# Reading a Binder Interface, One Swap at a Time

The surface this binder covers is mixed: a short stretch of helix carrying charges of both signs, and loops that offer greasy side chains, exposed backbone and another acidic group. It belongs to an HNH endonuclease from Eggerthellaceae, one of a family of enzymes that cut DNA. The binder is an 80-residue minibinder. All structures and binding effects here come from computation, and only experiments could confirm them.

Target sequence: MLRSCPACGRIHDSRIKCRRKQYAPRESRASKYRSTGDWQRTRNEVRDLDLNMCVVCRSLGDVTTDGLGVHHIVPLEEDFDLRNDLGNCITLCSMHHEEAERGDISRSALRDLIERYRTRE

Starting binder sequence: NQDEKDEKELERMVRIFRKATKLLSEKLIEKKLKPSLKKIRRMEKKYGNKRLARRFIRRFRRIMKKKGMLKEFKRIKREV

Co-folded model of the target and the binder:
């Protein structure tokens, strides 16, 4: 039976022992980071830069302040060094956050929104 | 303590709203004001600090008055 492996995230037969369980540090590193003060400070700064609103909704002429998260444009799993980079983080409502994670909103589109809407302080 | 945390969050909200009034159209300022006042009311209800809530509602009123939007503030406050 093929399932997403809880240890490595790849789809393979659940009856087969996953050798990649030994690489759990990547998912653990992202999880540990999100509980740090660095993340708290970064998230709060990004929220402030984005006026505590979903930036995609703002571009459409709407204000959405509920269900906000901060999305890493380049995911932590892909490039951990960008974890605190304000230019890699954007405030999105839950709907647009899910769309961004699926790739339905491109990374270049999200970067363009940051450039368009943030004040340089 | 909880009063200190509430005040810090309310100060942040005012700072962001003041920036918003410089950057957003009046339509978007109105759309942002209502959730801000609702949050002040929720914090008052959850933590019981009526004096703090009244103080910060007055600060939002002052910002809107200076922007020439006092009528809109009064209307939106009644809705909250």
């Amino acid at each position: 039976m093929l399932r997403s492996c809880p240890a490595c995230g790849r789809i393979h037969d659940s009856r087969i022992k996953c050798r990649r369980k030994q690489y759990a540090p990547r998912e653990s590193r992202a999880s540990k980071y999100r509980s740090t003060g660095d993340w708290q400070r970064t998230r709060n700064e990004v929220r402030d830069l984005d006026l505590n609103m979903c930036v995609v909704c703002r571009s459409l002429g709407d204000v959405t302040t509920d269900g906000l998260g901060v999305h890493h444009i380049v995911p932590l799993e892909e490039d951990f060094d960008l974890r605190n980079d304000l230019g890699n983080c954007i405030t999105l409502c839950s709907m647009h956050h899910e769309e961004a994670e699926r790739g339905d909103i491109s990374r270049s589109a999200l970067r363009d929104l940051i450039e368009r809407y943030r004040t340089r302080e | 303590n909880q009063d200190e945390k509430d005040e810090k969050e309310l100060e942040r909200m005012v700072r962001i709203f003041r920036k918003a009034t410089k950057l957003l159209s009046e339509k978007l300022i109105e759309k942002k004001l209502k959730p801000s006042l609702k949050k002040i009311r929720r914090m008052e209800k959850k933590y019981g600090n009526k004096r703090l809530a009244r103080r910060f509602i007055r600060r939002f009123r002052r910002i809107m008055k200076k922007k020439g939007m006092l009528k809109e503030f009064k209307r939106i406050k009644r809705e909250v």

Two binder helices and the loop between them make the contacts. On helix 1, Arg12 and Arg15 form salt bridges with the target's Asp48, though Arg12 also sits near the target's Arg47, a like charge. Ile16 packs against Asp48, Leu51 and Asn52, and Lys19 against Leu51. In the loop, Leu24 meets Met53 and Arg58. On helix 2, Leu28 covers Gly61, Asp62 and Val63. Lys31 hydrogen-bonds to the backbone of Gly61, pairs with Asp62 and packs on Val63, while Lys32 hydrogen-bonds to the backbone of Leu51 and packs on Met53.

Each candidate below changes the reference, meaning the best design so far. Before reading on, try to guess how each one fares.

## I16M + L24Y + K32G

What if three contact residues change together? Ile16 and Leu24 supply greasy packing, and Lys32 holds the backbone of Leu51. The candidate installs methionine, tyrosine and glycine in their places.

The combination is expected to hurt binding badly, so the starting design remains the reference. The model finds no binding arrangement it trusts, leaving no new contacts to read. Glycine has no side chain to replace lysine's reach, which may contribute, but the three effects cannot be separated.

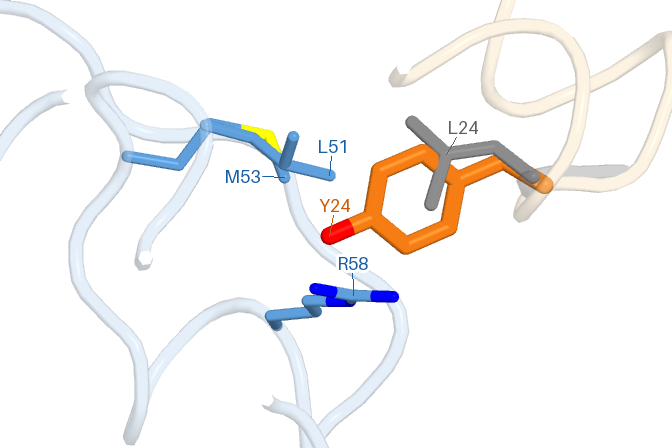
L24Y, with the old side chain in gray, the new one in orange and target residues Leu51, Met53 and Arg58 in blue, laid onto the earlier design's pose. These views use one predicted model apiece and draw its polar contacts as dashes; the discussion ignores those that don't recur across predictions.

## A20E

Ala20, on helix 1, only grazes the target's Leu51. Could a longer, negatively charged glutamate do more there?

This swap is expected to hurt severely, and the reference stays put. No trustworthy placement emerges for Glu20. One likely reason is size: alanine is small, and the space beside Leu51 may not admit much more.

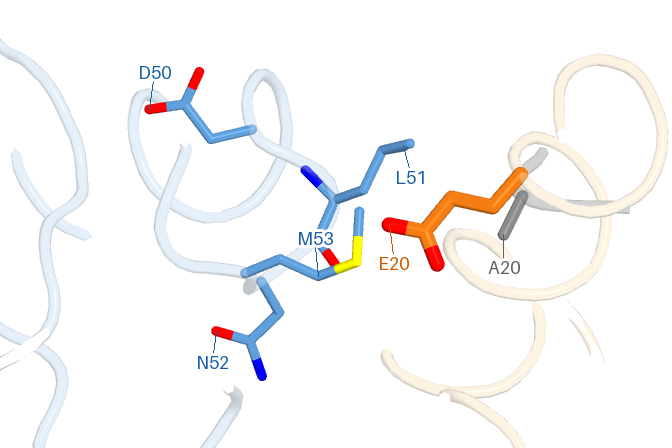
A20E laid onto the earlier design's pose, near target residues Asp50, Leu51, Asn52 and Met53.

## L23Q

Leu23 lies near the end of helix 1, lightly touching the target's Leu51 and Arg58. What happens when this greasy side chain becomes a polar glutamine of similar size?

The swap is expected to help a great deal, and L23Q joins the reference. Gln23 now packs on Leu51, and the neighboring Leu24 gains contact with Leu51 too. Glutamine's polar end may suit this mixed spot better than a purely greasy side chain.

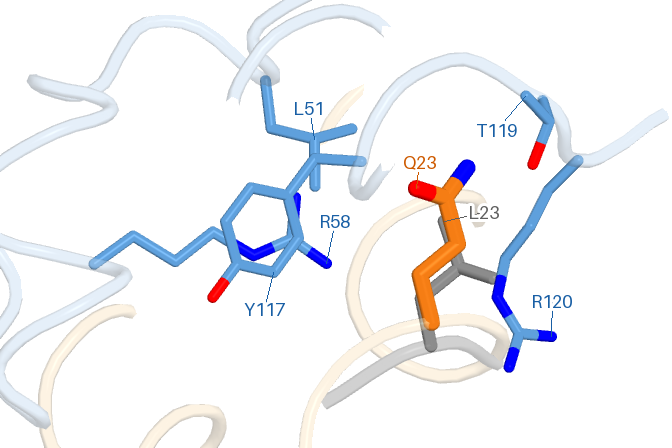
L23Q beside target residues Leu51, Arg58, Tyr117, Thr119 and Arg120.

## I16M

Now methionine is tried alone at position 16, where Ile16 packs on the target's Asp48 and Leu51. Both side chains are greasy; does the difference in shape matter?

Binding is expected to suffer greatly, and the reference is unchanged. Met16 still packs on Asp48 but loses Leu51. Methionine's slimmer, unbranched chain may fill this spot less well than isoleucine.

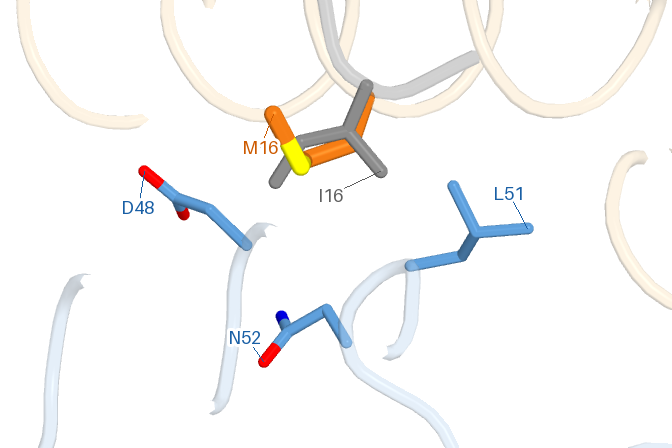
I16M beside target residues Asp48, Leu51 and Asn52.

## R12K + Q23Y + K31N

Arg12 has its salt bridge to Asp48, Gln23 packs on Leu51, and Lys31 engages Gly61, Asp62 and Val63. Can lysine, tyrosine and asparagine take over these jobs?

Together they are expected to hurt binding heavily, and none is kept. Lys12 merely brushes Asn44 and Asp48, Tyr23 turns to Thr119, and Asn31 keeps only Val63. Asparagine's lack of charge could explain the lost pairing with Asp62, but the overall result belongs to all three swaps.

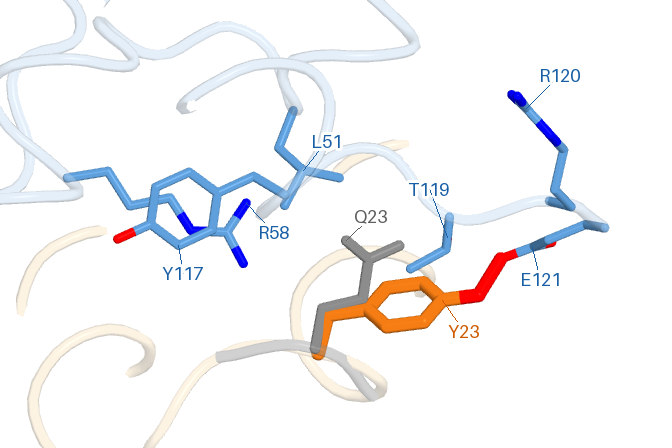
Q23Y beside target residues Leu51, Arg58, Tyr117, Thr119, Arg120 and Glu121.

## Q23L + K27R + L28I

This candidate returns leucine to position 23, where Gln23 packs on Leu51. It also changes Lys27, which grazes Gly61, to arginine, and Leu28, which packs on Gly61, Asp62 and Val63, to isoleucine. Are such conservative swaps safe?

The trio is expected to be far worse than the reference, which carries on as before. The model offers no reliable pose. Losing glutamine's polar group fits the earlier result at position 23, though the other two swaps may also matter.

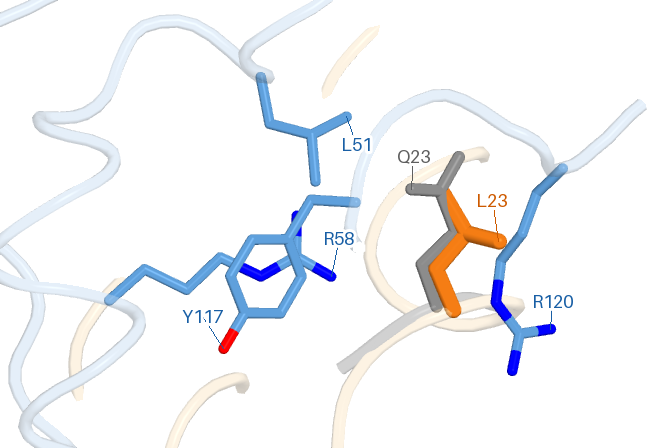
Q23L laid onto the earlier design's pose, near target residues Leu51, Arg58, Tyr117 and Arg120.

## P35V

Pro35, on helix 2, barely reaches the target's Thr65. What would valine, another compact greasy residue, do there?

A clear gain is expected, so P35V is carried forward. Val35 packs on Thr65, while Leu28 gives up its contact with Val63. With one contact won and another lost, the contacts alone do not fully explain the improvement.

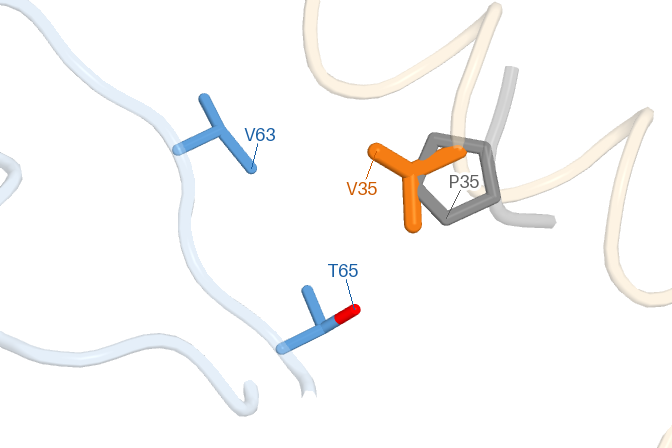
P35V beside target residues Val63 and Thr65.

## R15I + L28F + V35M

Arg15 forms a salt bridge with Asp48, Leu28 packs on Gly61 and Asp62, and Val35 packs on Thr65. How does the interface take three greasy replacements: isoleucine, phenylalanine and methionine?

It is expected to weaken sharply, and the reference holds. Ile15 has no steady target contact, Phe28 packs on Arg58, Gly61 and Val63, and Met35 just skims Val63, Thr65 and Asp66. Leu24 and Lys32 lose contacts as well. Isoleucine cannot replace arginine's charge opposite Asp48, a probable part of the problem.

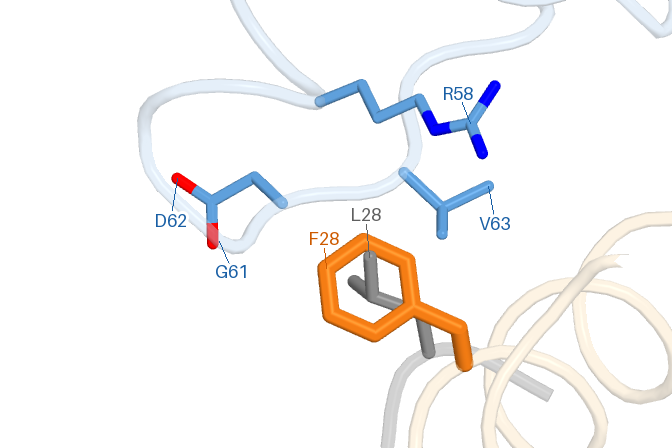
L28F beside target residues Arg58, Gly61, Asp62 and Val63.

## R12Y + Y47S + N49D

Arg12 pairs with Asp48 while sitting near the like-charged Arg47. Tyr47 and Asn49 have no steady contact with the target. What if the three become tyrosine, serine and aspartate?

The set is expected to help, and all three swaps enter the reference. Tyr12 hydrogen-bonds to Asp48 and packs on Asn52, while Ser47 and Asp49 remain out of contact. Ile16 gains packing on Asp48; Lys32 loses packing on Leu51. Tyrosine may help by removing a positive charge near Arg47 while keeping a link to Asp48, but no test isolates it.

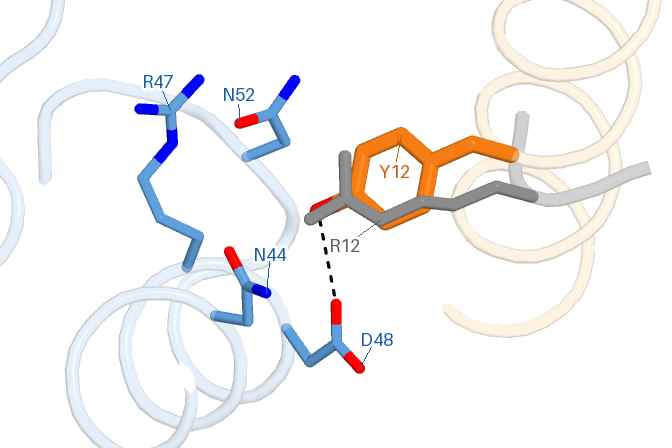
R12Y beside target residues Asn44, Arg47, Asp48 and Asn52.

## A20Y + L24V + K31T

Ala20 still grazes Leu51, Leu24 packs on Leu51 and Arg58, and Lys31 hydrogen-bonds to the backbone of Gly61 and packs on Val63. Would a larger residue at 20 and smaller ones at 24 and 31 rebalance the surface?

The change is expected to be strongly harmful, and the reference survives intact. No dependable pose appears. Threonine is shorter than lysine and uncharged, so the hold on Gly61 may be lost, but blame cannot be divided among the three.

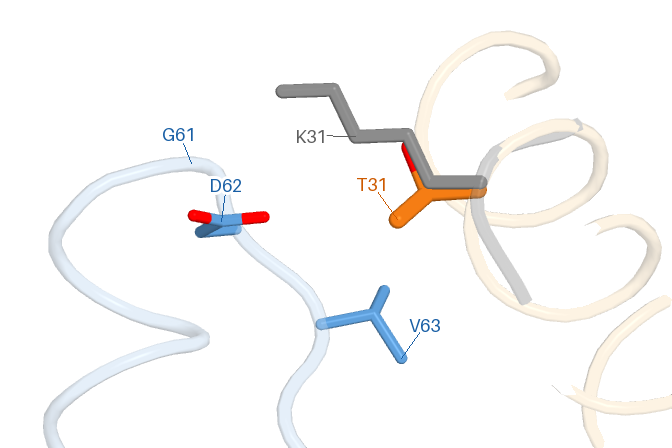
K31T laid onto the earlier design's pose, near target residues Gly61, Asp62 and Val63.

## V35Q

Val35 packs on the target's Thr65. Does that position need a greasy side chain, or will polar glutamine serve?

Almost no change is expected, and the reference keeps valine. Gln35 lightly touches Val63, Thr65 and Asp66, while Leu28 regains Val63. The site seems to tolerate either polarity, perhaps because small losses and gains offset each other.

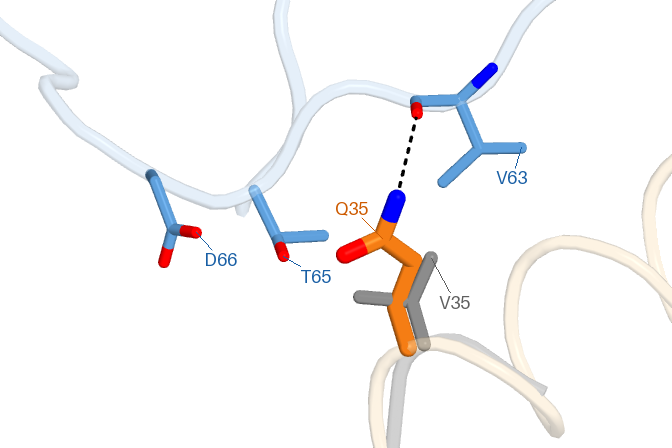
V35Q beside target residues Val63, Thr65 and Asp66.

## A20L + L24F + L28V

All three replacements are greasy. Ala20 grazes Leu51, Leu24 packs on Leu51 and Arg58, and Leu28 packs on Gly61 and Asp62. Is greasiness enough, whatever the size?

The candidate is expected to fare much worse, so nothing is adopted. The model cannot place it with confidence. Since polarity hardly changes, altered size and shape are the likelier trouble, without showing which swap matters most.

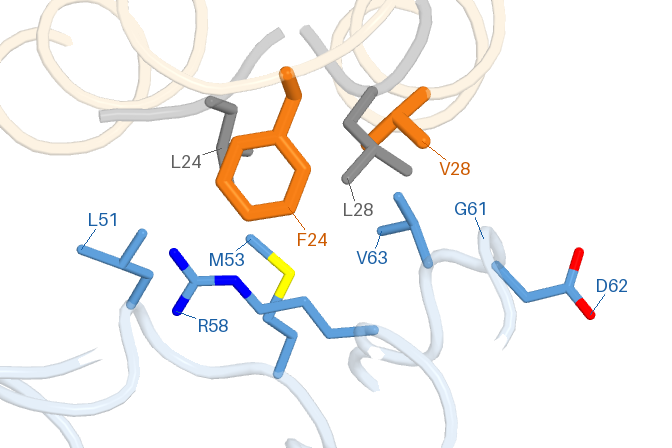
L24F and L28V beside target residues Leu51, Met53, Arg58, Gly61, Asp62 and Val63.

## L24F

Here phenylalanine stands alone at position 24, replacing the leucine that packs on Leu51 and Arg58. Could its aromatic ring cover more of the target?

On its own, this swap is expected to do great damage, and Leu24 stays. Again no pose can be trusted. The ring is bulkier than leucine and may not fit in this loop.

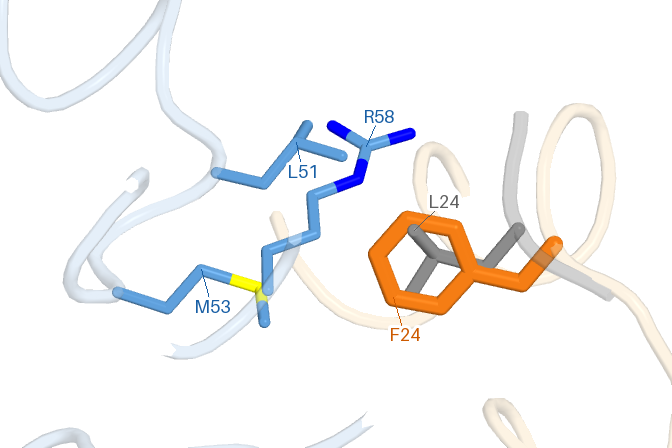
L24F beside target residues Leu51, Met53 and Arg58.

## K32H

Lys32 hydrogen-bonds to the backbone of Leu51 and packs on Met53 and Val63. Can histidine, also able to hydrogen-bond, stand in?

The swap is expected to cost a great deal of binding, leaving the reference as it was. The new contacts cannot be read, for want of a reliable pose. Histidine is shorter than lysine and may not span the same distance.

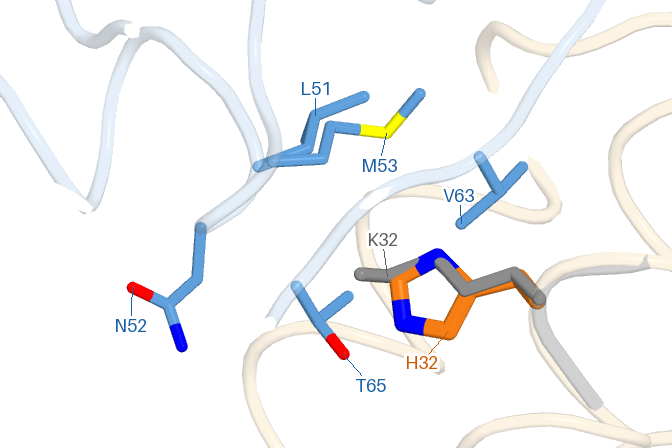
K32H laid onto the earlier design's pose, near target residues Leu51, Asn52, Met53, Val63 and Thr65.

## I16P + Q23V + L28Y

Ile16 packs on Asp48 and Leu51, Gln23 on Leu51 and Glu121, and Leu28 on Gly61 and Asp62. What if proline, valine and tyrosine replace them?

A steep loss is expected, and the reference does not move. No credible arrangement is found. Valine lacks glutamine's polar group, one plausible contributor, but three contact residues changed at once.

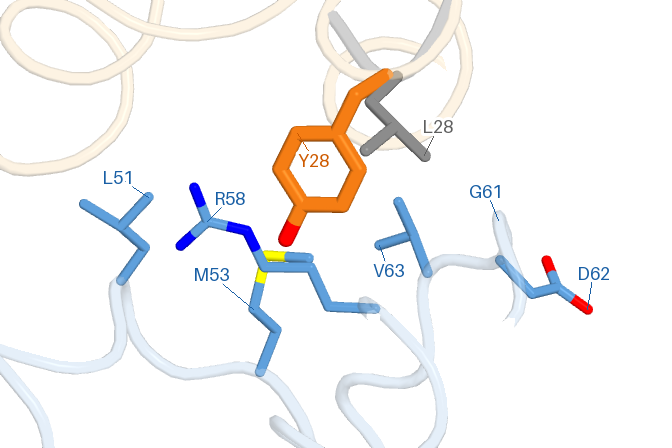
L28Y laid onto the earlier design's pose, near target residues Leu51, Met53, Arg58, Gly61, Asp62 and Val63.

## K19D

Lys19 hydrogen-bonds to the backbone of Asp48 and packs on Leu51. What follows if its positive charge becomes a negative one?

The swap is expected to hurt profoundly, so Lys19 remains. Asp19 has no dependable placement. Its charge would probably be repelled by the target's Asp48, and it is also too short to replace lysine's reach.

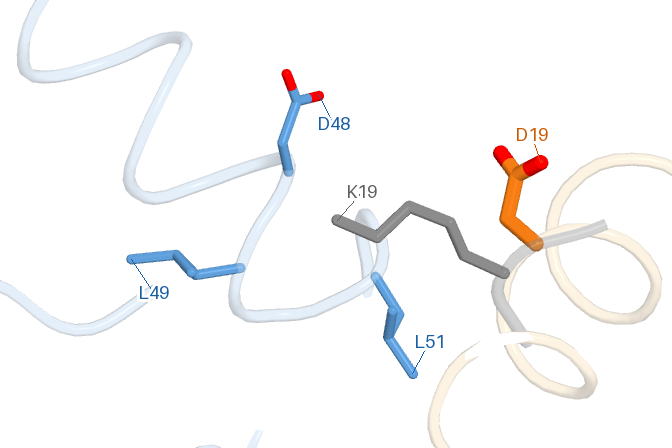
K19D beside target residues Asp48, Leu49 and Leu51.

## K32E

Back at Lys32, with its hydrogen bond to the backbone of Leu51 and its packing on Met53 and Val63: does glutamate, long but negatively charged, do the same work?

It is expected to be far poorer, and lysine is retained. Glu32 packs on Val63 but loses both Leu51 and Met53. Its reversed charge and shorter chain probably make it a weak substitute.

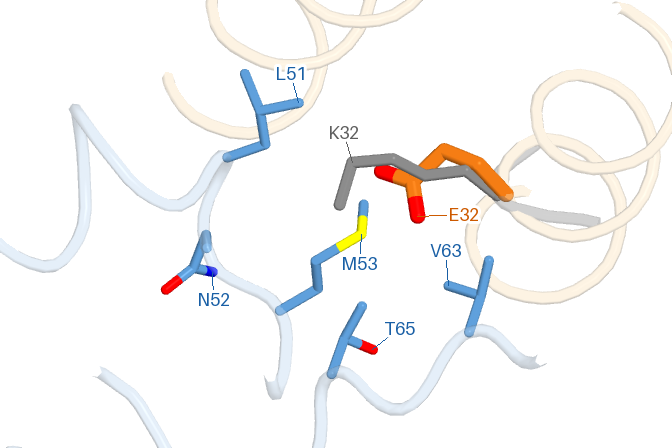
K32E beside target residues Leu51, Asn52, Met53, Val63 and Thr65.

## Q23I

Gln23 packs on Leu51 and Glu121. Would branched, greasy isoleucine hold that place alone?

The swap is expected to hurt very badly, and glutamine stays. The binder shifts on the target: Ile23 only grazes Ser59, Ile105 and Ala109, and Lys32 loses Met53. Isoleucine's lack of a polar group is a likely cause.

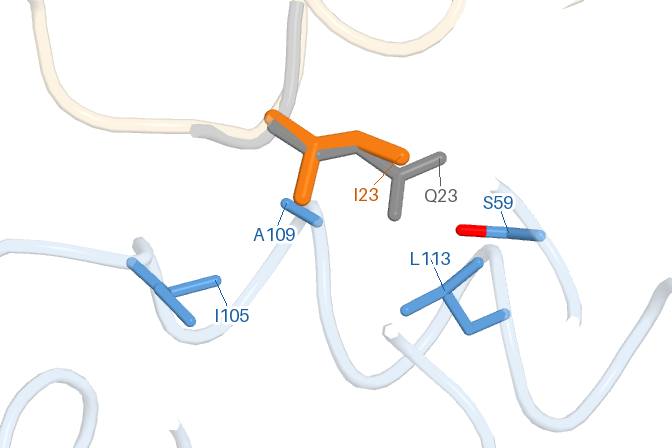
Q23I, with the old binder laid onto the new pose, near target residues Ser59, Ile105, Ala109 and Leu113.

## What this target wants from a binder

The best design carries R12Y, L23Q, P35V, Y47S and N49D, and is predicted to bind far better than the starting design.

Final binder sequence: NQDEKDEKELEYMVRIFRKATKQLSEKLIEKKLKVSLKKIRRMEKKSGDKRLARRFIRRFRRIMKKKGMLKEFKRIKREV

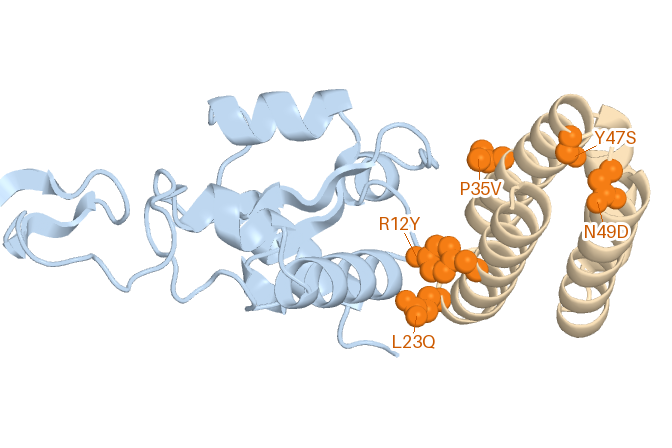
The whole final complex, with the target in pale blue, the binder in pale orange and the side chains that differ from the start as orange spheres.

Around the target's Asp48, the predictions favor partners that suit an acid: arginine at 15, lysine at 19 and, within a helpful trio, tyrosine at 12. A negative charge at 19 is best avoided.

Near Leu51, they favor isoleucine at 16, leucine at 24 and polar glutamine at 23. Methionine at 16, phenylalanine at 24, and leucine or isoleucine at 23 each look costly as single changes. Position 20 seems to want a small residue: glutamate fails there alone, while tyrosine and leucine were tried only in losing combinations.

On helix 2, lysine at 32 looks especially hard to replace, since both histidine and glutamate are predicted to be poor. Lysine at 31 and leucine at 28 also seem worth keeping, though their replacements were never tested alone. Position 35 is more forgiving: valine improves on proline, and glutamine performs about as well as valine.

The broad lesson is to match each spot's charge, polarity and size together. Being greasy, or able to hydrogen-bond, is not enough by itself.